Student: The target is a DUF3077 domain-containing protein from Pseudomonas: MDDQASTVADTLELLHLKQVAIRAALEELSLWVSHRGSVHIHENVMAALAILDIHAEAISSGLERLRA

The starting binder is a nanobody: QVQLQESGGGLVQAGGSLRLSCAASGRTTNAASMGWFRKAPGKEREFVAAINLFTGITYYADSVKGRFAFSRDNAKNTVYLQMNSLKPEDTAVYYCVAGRGSLRYGGPDSPNYYWGQGTQVTVSS

Structure prediction before any mutation:
């Protein structure tokens, strides 16, 4: 049981890290797009990333509870 | 939240070296990048150096390229900035920063950055 629970928590943490990496890559591209004049595209992307950031905090909280 | 603690600042003669350290704690898995900004009196905060925590790729401001070197210790959630060939114009408070995205492009006013308290670096002639 503890081995299975540890595997679940480790797997969820990897999924979280994957999302954090993708989020960072999207922001980098979005800033590059903005500098080339597509400000509205950048604004829409950043609004979506803000939603992801809220969920990232909730996921972090859940991982803390799982590992407590 | 990510907490950052800098160390290693001080007074050094021009041409000398210092190594800054920044230890991260808290929800460190929410950060994708770590780096350094600096603030000199009468100037705006400026980007110095950053690392992408996933790829290990480092970036430097033009004013410090070839003189400063970034490194990290993943086991300790710590990054280092080796500062060589220091000049009086490097005098500033150096802030460790962690972010969810680009430190290089995002600017100092991004609401998604976590900031350290700063460490003073003073380079005398």
């Amino acid at each position: 049981m503890d081995d299975q629970a540890s595997t679940v928590a480790d797997t969820l943490e990897l999924l979280h890290l994957k999302q954090v990496a993708i989020r960072a890559a999207l922001e980098e591209l979005s800033l590059w797009v903005s500098h080339r004049g597509s400000v509205h595209i950048h604004e829409n992307v950043m609004a979506a990333l803000a939603i992801l950031d809220i969920h990232a905090e909730a996921i972090s909280s859940g991982l803390e509870r799982l590992r407590a | 939240q990510v907490q950052l603690q800098e160390s290693g600042g001080g007074l050094v003669q021009a041409g000398g070296s210092l190594r800054l350290s920044c230890a991260a704690s808290g929800r460190t898995t929410n950060a994708a990048s770590m780096g350094w900004f600096r603030k000199a009196p009468g100037k705006e905060r400026e980007f110095v150096a950053a690392i992408n925590l996933f790829t290990g790729i480092t970036y430097y401001a033009d004013s410090v390229k070839g003189r400063f070197a970034f490194s990290r210790d993943n086991a300790k959630n710590t990054v280092y900035l080796q500062m060589n060939s220091l000049k009086p114009e490097d005098t500033a408070v150096y802030y460790c920063v962690a972010g969810r995205g680009s430190l290089r492009y995002g600017g100092p006013d991004s609401p998604n950055y976590y900031w350290g308290q700063g460490t003073q670096v003073t380079v005398s002639s």

How does it sit?

Tutor: Every structure and binding verdict here is computed rather than measured. Numbering runs sequentially along each chain, without an antibody scheme. The binder lies across the target's helices. In CDR1, Arg27 and Asn30 bond to the target around Glu57. CDR2's Phe54 covers target Leu17, Val20 and Ala21. In CDR3, Arg100 forms salt bridges with target Asp53 and Glu57, and Arg104 with Glu28.

Student: The first trial changes binder tyrosine 105 to leucine. The tyrosine rests on target Glu28, Leu31 and His35.

Tutor: This is a better predicted binder and becomes the baseline. Leucine keeps the Leu31 contact, and a smaller nonpolar side chain probably fits there more comfortably.

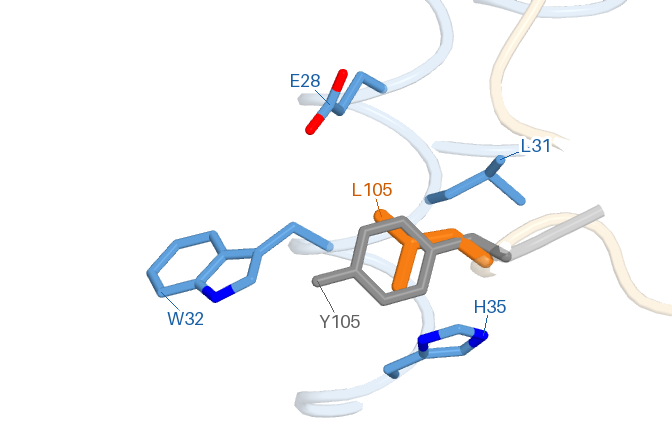
Tyrosine 105 to leucine near target Glu28, Leu31, Trp32 and His35, with the old side chain gray, the new orange and the target blue. These views use one predicted model apiece and draw its polar contacts as dashes; the text follows the consensus of the predictions, so the two can differ.

Student: What about CDR3's glycine 101 to tryptophan? The glycine grazes target Arg23, Ala24 and Glu27.

Tutor: That is expected to hurt badly. No reliable pose emerges, perhaps because the loop runs too near the helix to admit a large ring.

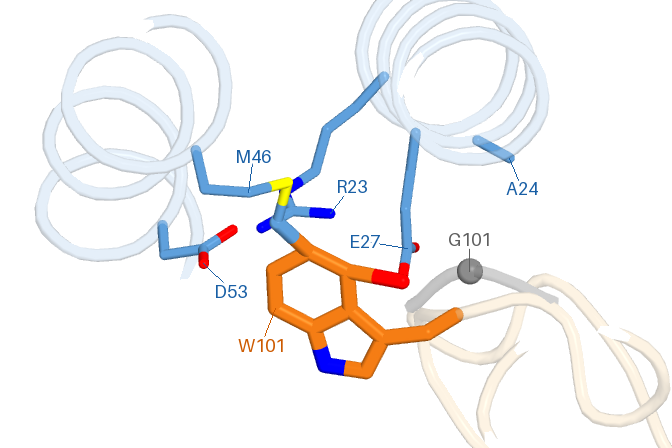
Glycine 101 to tryptophan near target Arg23, Ala24 and Glu27.

Student: In CDR1, threonine 29 to valine comes with alanine 31 to threonine. Thr29 lies against target Leu17, and Ala31 brushes Val20.

Tutor: The pair is expected to enhance affinity, and both enter the baseline. Val29 rests on target His16, while Thr31 still only brushes Val20. Binder Arg27 gains a hydrogen bond to Ser60, and Asn30 meets Ala56. The loop may sit better, though neither edit can be credited alone.

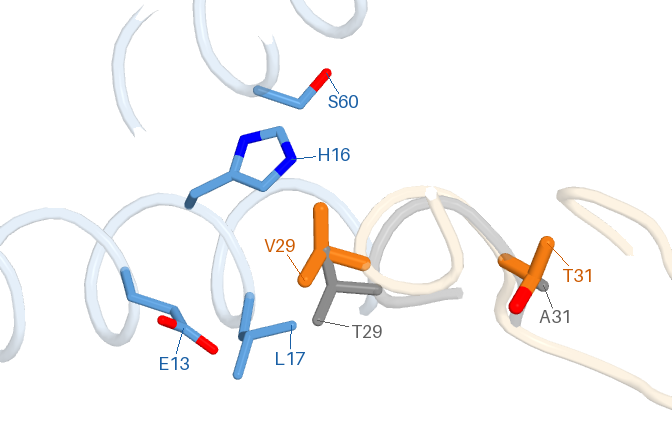
Threonine 29 to valine and alanine 31 to threonine near target Glu13, His16, Leu17 and Ser60.

Student: Now serine 102 to arginine, leucine 105 to phenylalanine and glycine 106 to leucine. In this baseline, Ser102 touches target Glu28, Leu105 touches Glu28, Leu31 and His35, and Gly106 skims Leu31.

Tutor: Expect a much weaker binder. Arg102 forms a salt bridge with Glu28, but positions 105 and 106 lose steady contact, and binder Phe54 leaves Leu17. The added bulk may displace the loop.

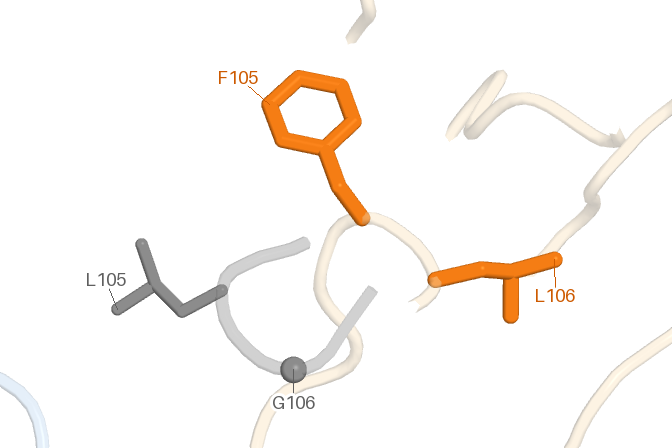
Leucine 105 to phenylalanine and glycine 106 to leucine, with the old binder laid onto the new pose.

Student: And leucine 105 to asparagine alone, against that same patch?

Tutor: It is expected to reduce affinity. Asparagine reaches target Leu31 and His35 but loses Glu28. Although similar in size, its polar amide is probably a poorer partner for Leu31.

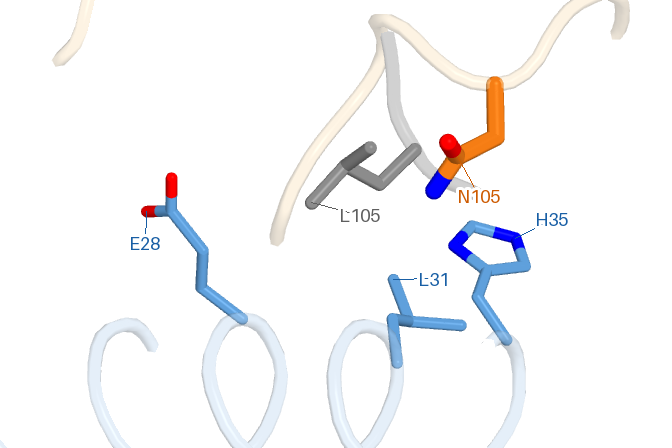
Leucine 105 to asparagine near target Glu28, Leu31 and His35.

Student: Suppose leucine 105 to asparagine is joined by tyrosine 59 to histidine, where CDR2 just reaches target Glu28.

Tutor: That is also a poorer predicted binder than the baseline. His59 has no stable contact, Asn105 keeps only Leu31, and binder Arg27 loses its hydrogen bond to Glu57's backbone. The asparagine could account for the decline.

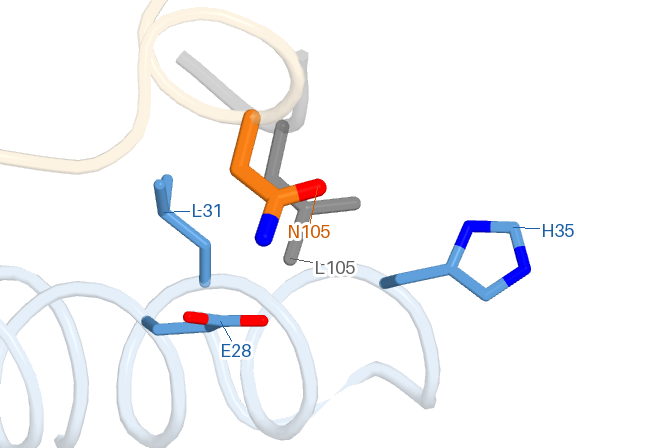
Leucine 105 to asparagine near target Glu28, Leu31 and His35.

Student: What about arginine 100 to tyrosine with leucine 105 to isoleucine? Besides its salt bridges, Arg100 presses against target Arg23 and Asp53; Leu105 sits by Leu31.

Tutor: Predicted binding falls sharply, with no trustworthy pose. Losing a positive charge beside target Asp53 and Glu57 is a plausible cause, but isoleucine may contribute.

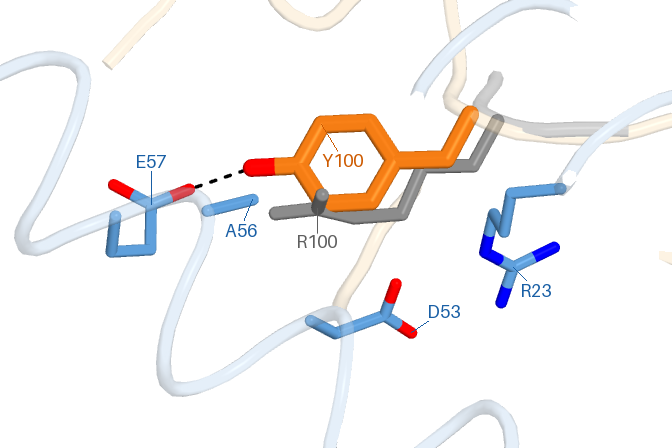
Arginine 100 to tyrosine near target Arg23, Asp53, Ala56 and Glu57.

Student: Next come arginine 104 to tyrosine and serine 110 to asparagine. Neither CDR3 residue holds a steady contact in this baseline.

Tutor: Predicted affinity is about unchanged, so the baseline stays. Tyr104 finds no partner, Asn110 grazes target Glu27, and binder Leu105 loses Glu28. Both edited positions seem peripheral.

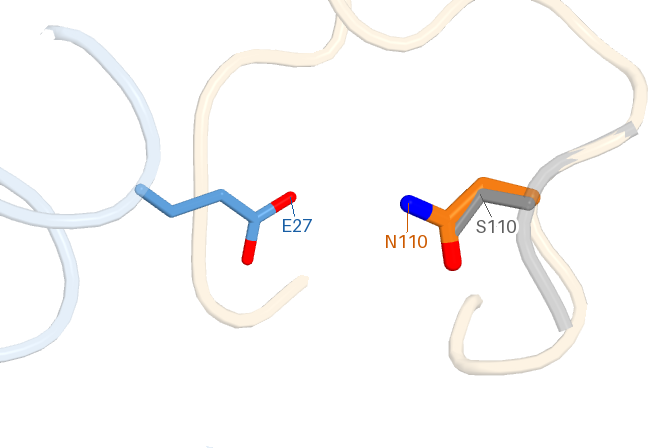
Serine 110 to asparagine near target Glu27.

Student: And arginine 104 to tyrosine by itself, at that unengaged position?

Tutor: Again, little difference is expected, and it is not kept. Tyrosine makes no lasting contact either, suggesting that the starting design's salt bridge here is dispensable.

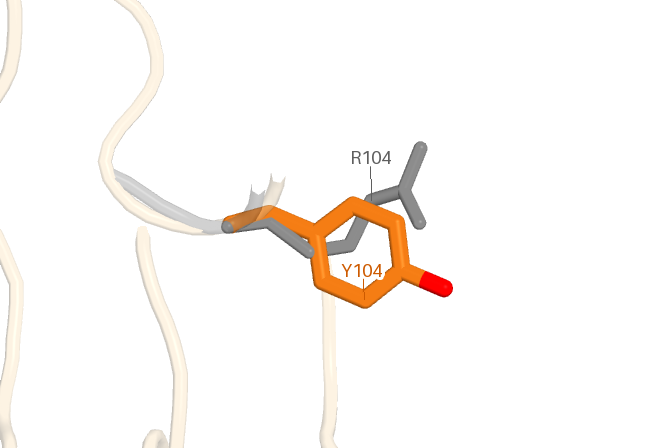
Arginine 104 to tyrosine, with no target residue close enough to draw.

Student: How about threonine 31 to asparagine with leucine 105 to isoleucine? Thr31 skims target Val20, and Leu105 meets Glu28, Leu31 and His35.

Tutor: This is a far poorer predicted binder. Asn31 still skims Val20, but Ile105 keeps only Glu28, and binder Asn30 loses Ala56. Isoleucine branches nearer the backbone and may fit badly, though the CDR1 edit could also matter.

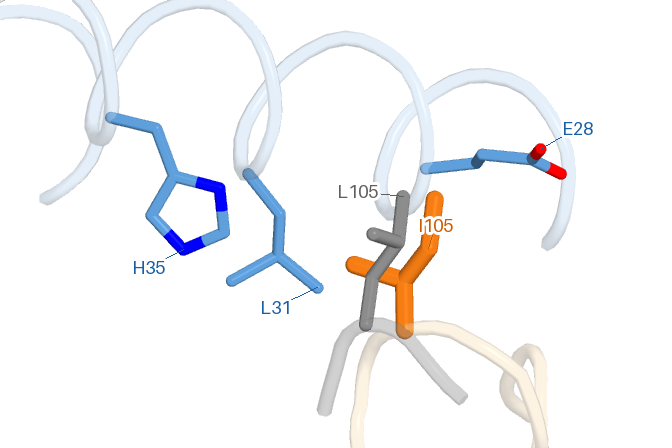
Leucine 105 to isoleucine near target Glu28, Leu31 and His35.

Student: What does arginine 100 to isoleucine do, where the arginine pairs with target Asp53 and Glu57?

Tutor: It is expected to reduce affinity greatly. Isoleucine touches Arg23 and Asp53, but the salt bridges vanish. Binder Arg27 and Asn30 lose hydrogen bonds to Glu57, and Arg27 leaves Ser61. Ser102 gains contact with Glu27, including a hydrogen bond, apparently without compensating. The arginine's charge likely anchors this region.

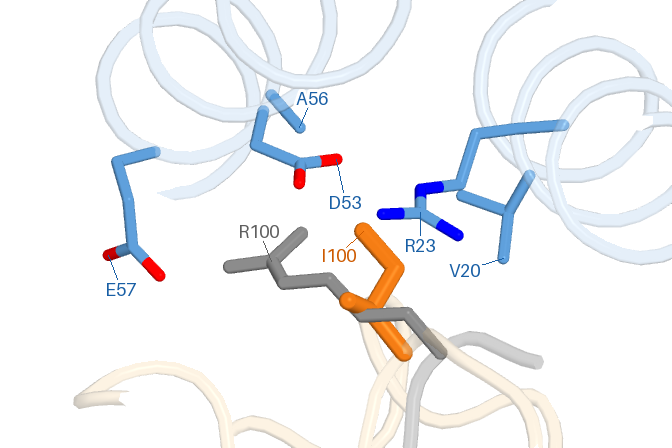
Arginine 100 to isoleucine near target Arg23, Asp53 and Glu57.

Student: Take tyrosine 59 to histidine alone, at its glancing contact with target Glu28.

Tutor: It is expected neither to help nor to hurt much, and the baseline stands. His59 has no firm contact, while binder Arg104 regains its salt bridge with Glu28. The tyrosine probably contributes little.

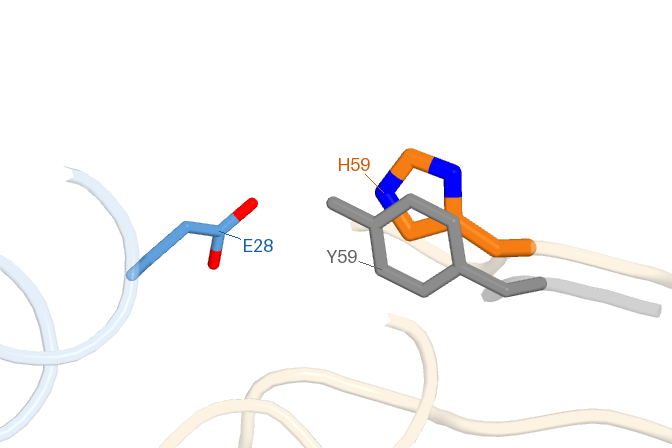
Tyrosine 59 to histidine near target Glu28.

Student: Consider asparagine 30 to proline, threonine 31 to serine and glycine 101 to lysine. Asn30 hydrogen-bonds to target His16, Glu57 and Ser60; Thr31 grazes Val20, and Gly101 the stretch around Ala24.

Tutor: A much weaker binder is expected, and no dependable pose appears. Proline cannot reproduce the amide's hydrogen bonds, and lysine may crowd the helix, but the causes cannot be separated.

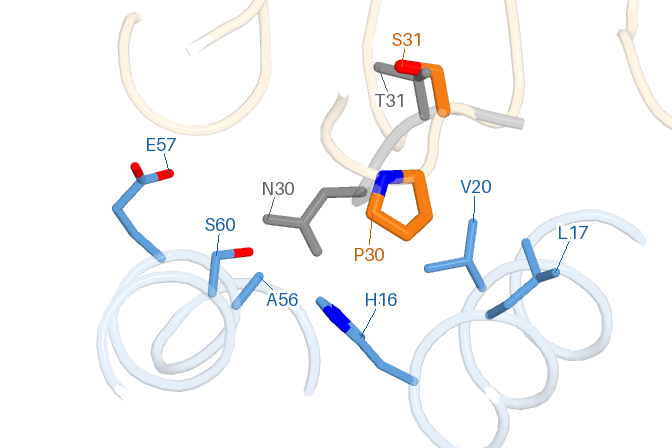
Asparagine 30 to proline and threonine 31 to serine near target His16, Val20, Glu57 and Ser60.

Student: And asparagine 30 to aspartate, at those same bonds, with serine 102 to asparagine, beside target Glu28?

Tutor: These are expected to hurt severely. The pose is uncertain. Aspartate swaps a hydrogen-bond donor for a negative charge near target Glu57, which may repel it, although Asn102 could share the blame.

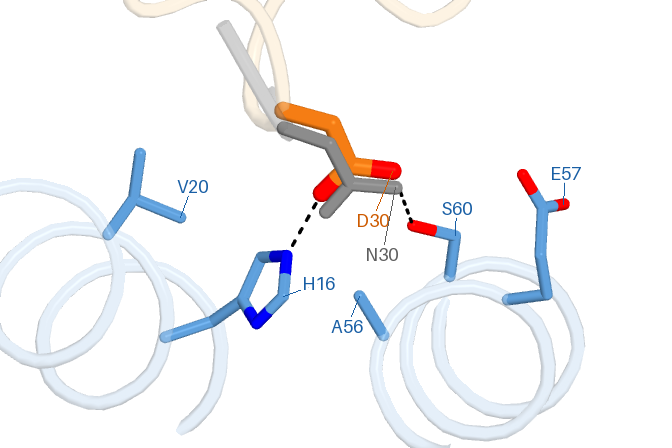
Asparagine 30 to aspartate near target His16, Glu57 and Ser60.

Student: What of arginine 100 to threonine and leucine 105 to alanine, which contact the target around Asp53 and Leu31 respectively?

Tutor: Predicted affinity drops steeply, without a convincing pose. Shortening both side chains presumably sacrifices charge pairing and nonpolar contact together.

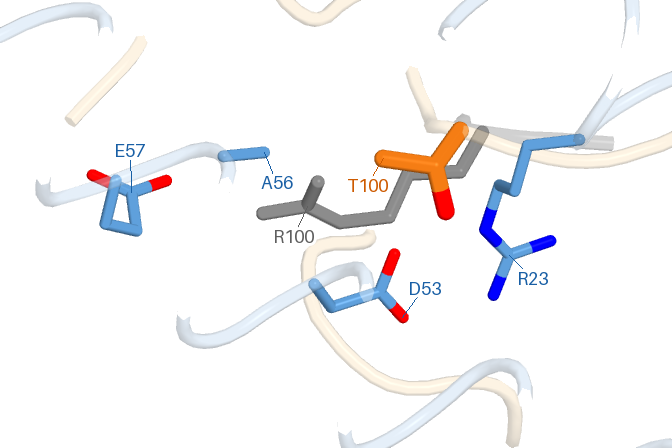
Arginine 100 to threonine near target Arg23, Asp53 and Glu57.

Student: Now glycine 101 to aspartate, serine 102 to glycine and glycine 106 to isoleucine. The old residues lie by target Glu27, Glu28 and Leu31, respectively.

Tutor: The result is a far poorer predicted binder that cannot be placed reliably. Aspartate near acidic Glu27 may be unfavorable, and moving glycines around may reshape the loop.

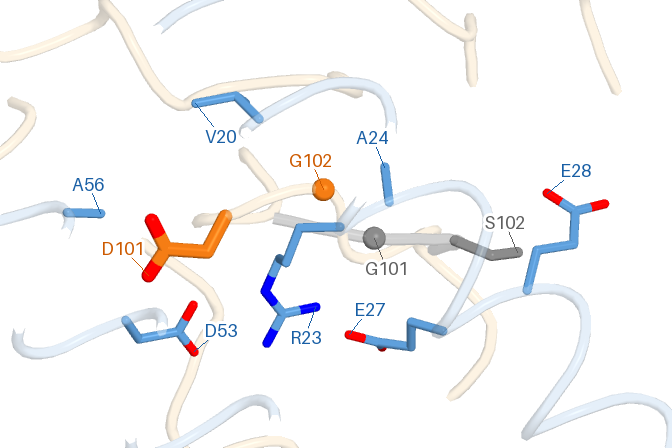
Glycine 101 to aspartate and serine 102 to glycine, laid onto the earlier pose near target Arg23, Ala24, Glu27 and Glu28.

Student: Suppose we combine tyrosine 59 to histidine, arginine 104 to tyrosine and CDR3's tyrosine 114 to arginine. Tyr59 brushes target Glu28, Arg104 is unengaged, and Tyr114 brushes Glu57.

Tutor: Together they are expected to help, and all three join the baseline. None contacts the target steadily, though binder Val29 gains a backbone hydrogen bond to His16. The first two are neutral separately, which points to Arg114 or the combination, but the contacts offer little explanation.

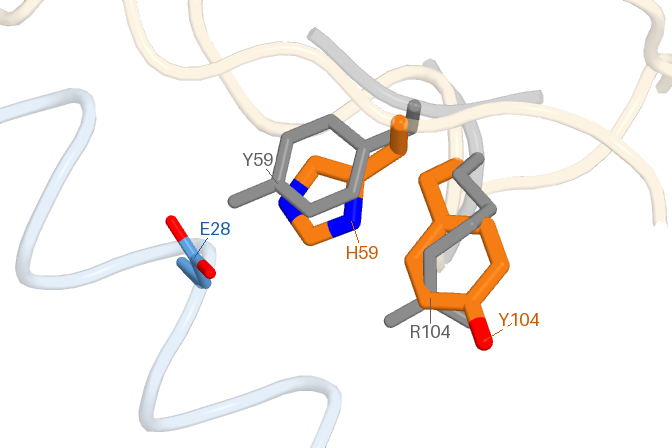
Arginine 104 to tyrosine and tyrosine 59 to histidine, with target Glu28.

Student: What about arginine 27 to glutamate, alanine 32 to threonine and leucine 105 to alanine? Arg27 forms salt bridges with target Glu57 and Glu64, Ala32 grazes Val20 and Ala24, and Leu105 now rests on Leu31, Trp32 and His35.

Tutor: This is expected to be a much weaker binder, with no credible pose. Reversing the charge likely repels those glutamates, though the other edits may add to the loss.

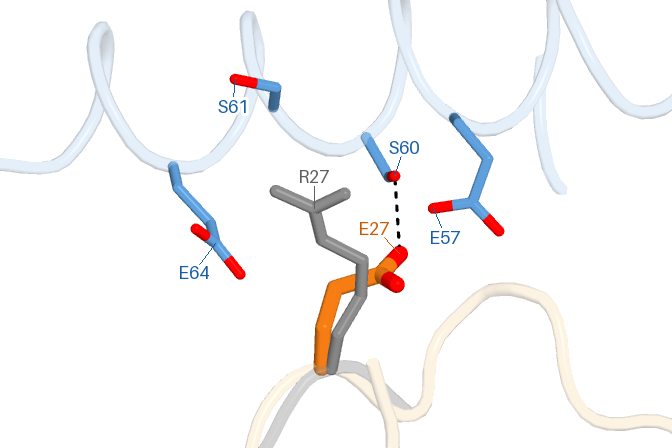
Arginine 27 to glutamate near target Glu57, Ser60, Ser61 and Glu64.

Student: Which design is best overall?

Tutor: The baseline carrying Val29, Thr31, His59, Tyr104, Leu105 and Arg114: QVQLQESGGGLVQAGGSLRLSCAASGRTVNTASMGWFRKAPGKEREFVAAINLFTGITHYADSVKGRFAFSRDNAKNTVYLQMNSLKPEDTAVYYCVAGRGSLYLGGPDSPNYRWGQGTQVTVSS

It is a far better predicted binder than the start, though confidence in its modelled interface is only moderate.

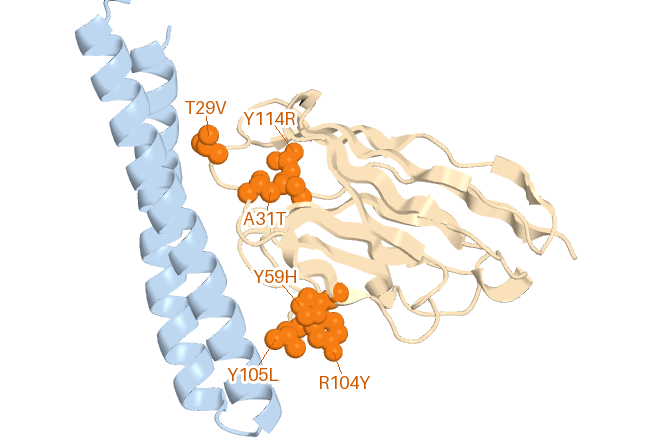
The final complex, with the target pale blue, the binder pale orange and side chains that differ from the start as orange spheres.

Student: So what does this target want?

Tutor: The predictions favor positive side chains facing its acidic patch: binder Arg100 at Asp53 and Glu57, and Arg27 at Glu57 and Glu64. They favor a neutral hydrogen-bonding Asn30 beside His16, Glu57 and Ser60, and a mid-sized nonpolar Leu105 against Leu31, Trp32 and His35. Binder Val29 contacts His16, and Phe54, never edited, covers Leu17, Val20 and Ala21. Positions 59 and 104 look tolerant.

They disfavor removing the charge at 100, bulk at 101, and tyrosine or asparagine at 105. Acidic residues at 27, 30 or 101 and bulk at 106 also look risky, though that evidence comes only from combined edits.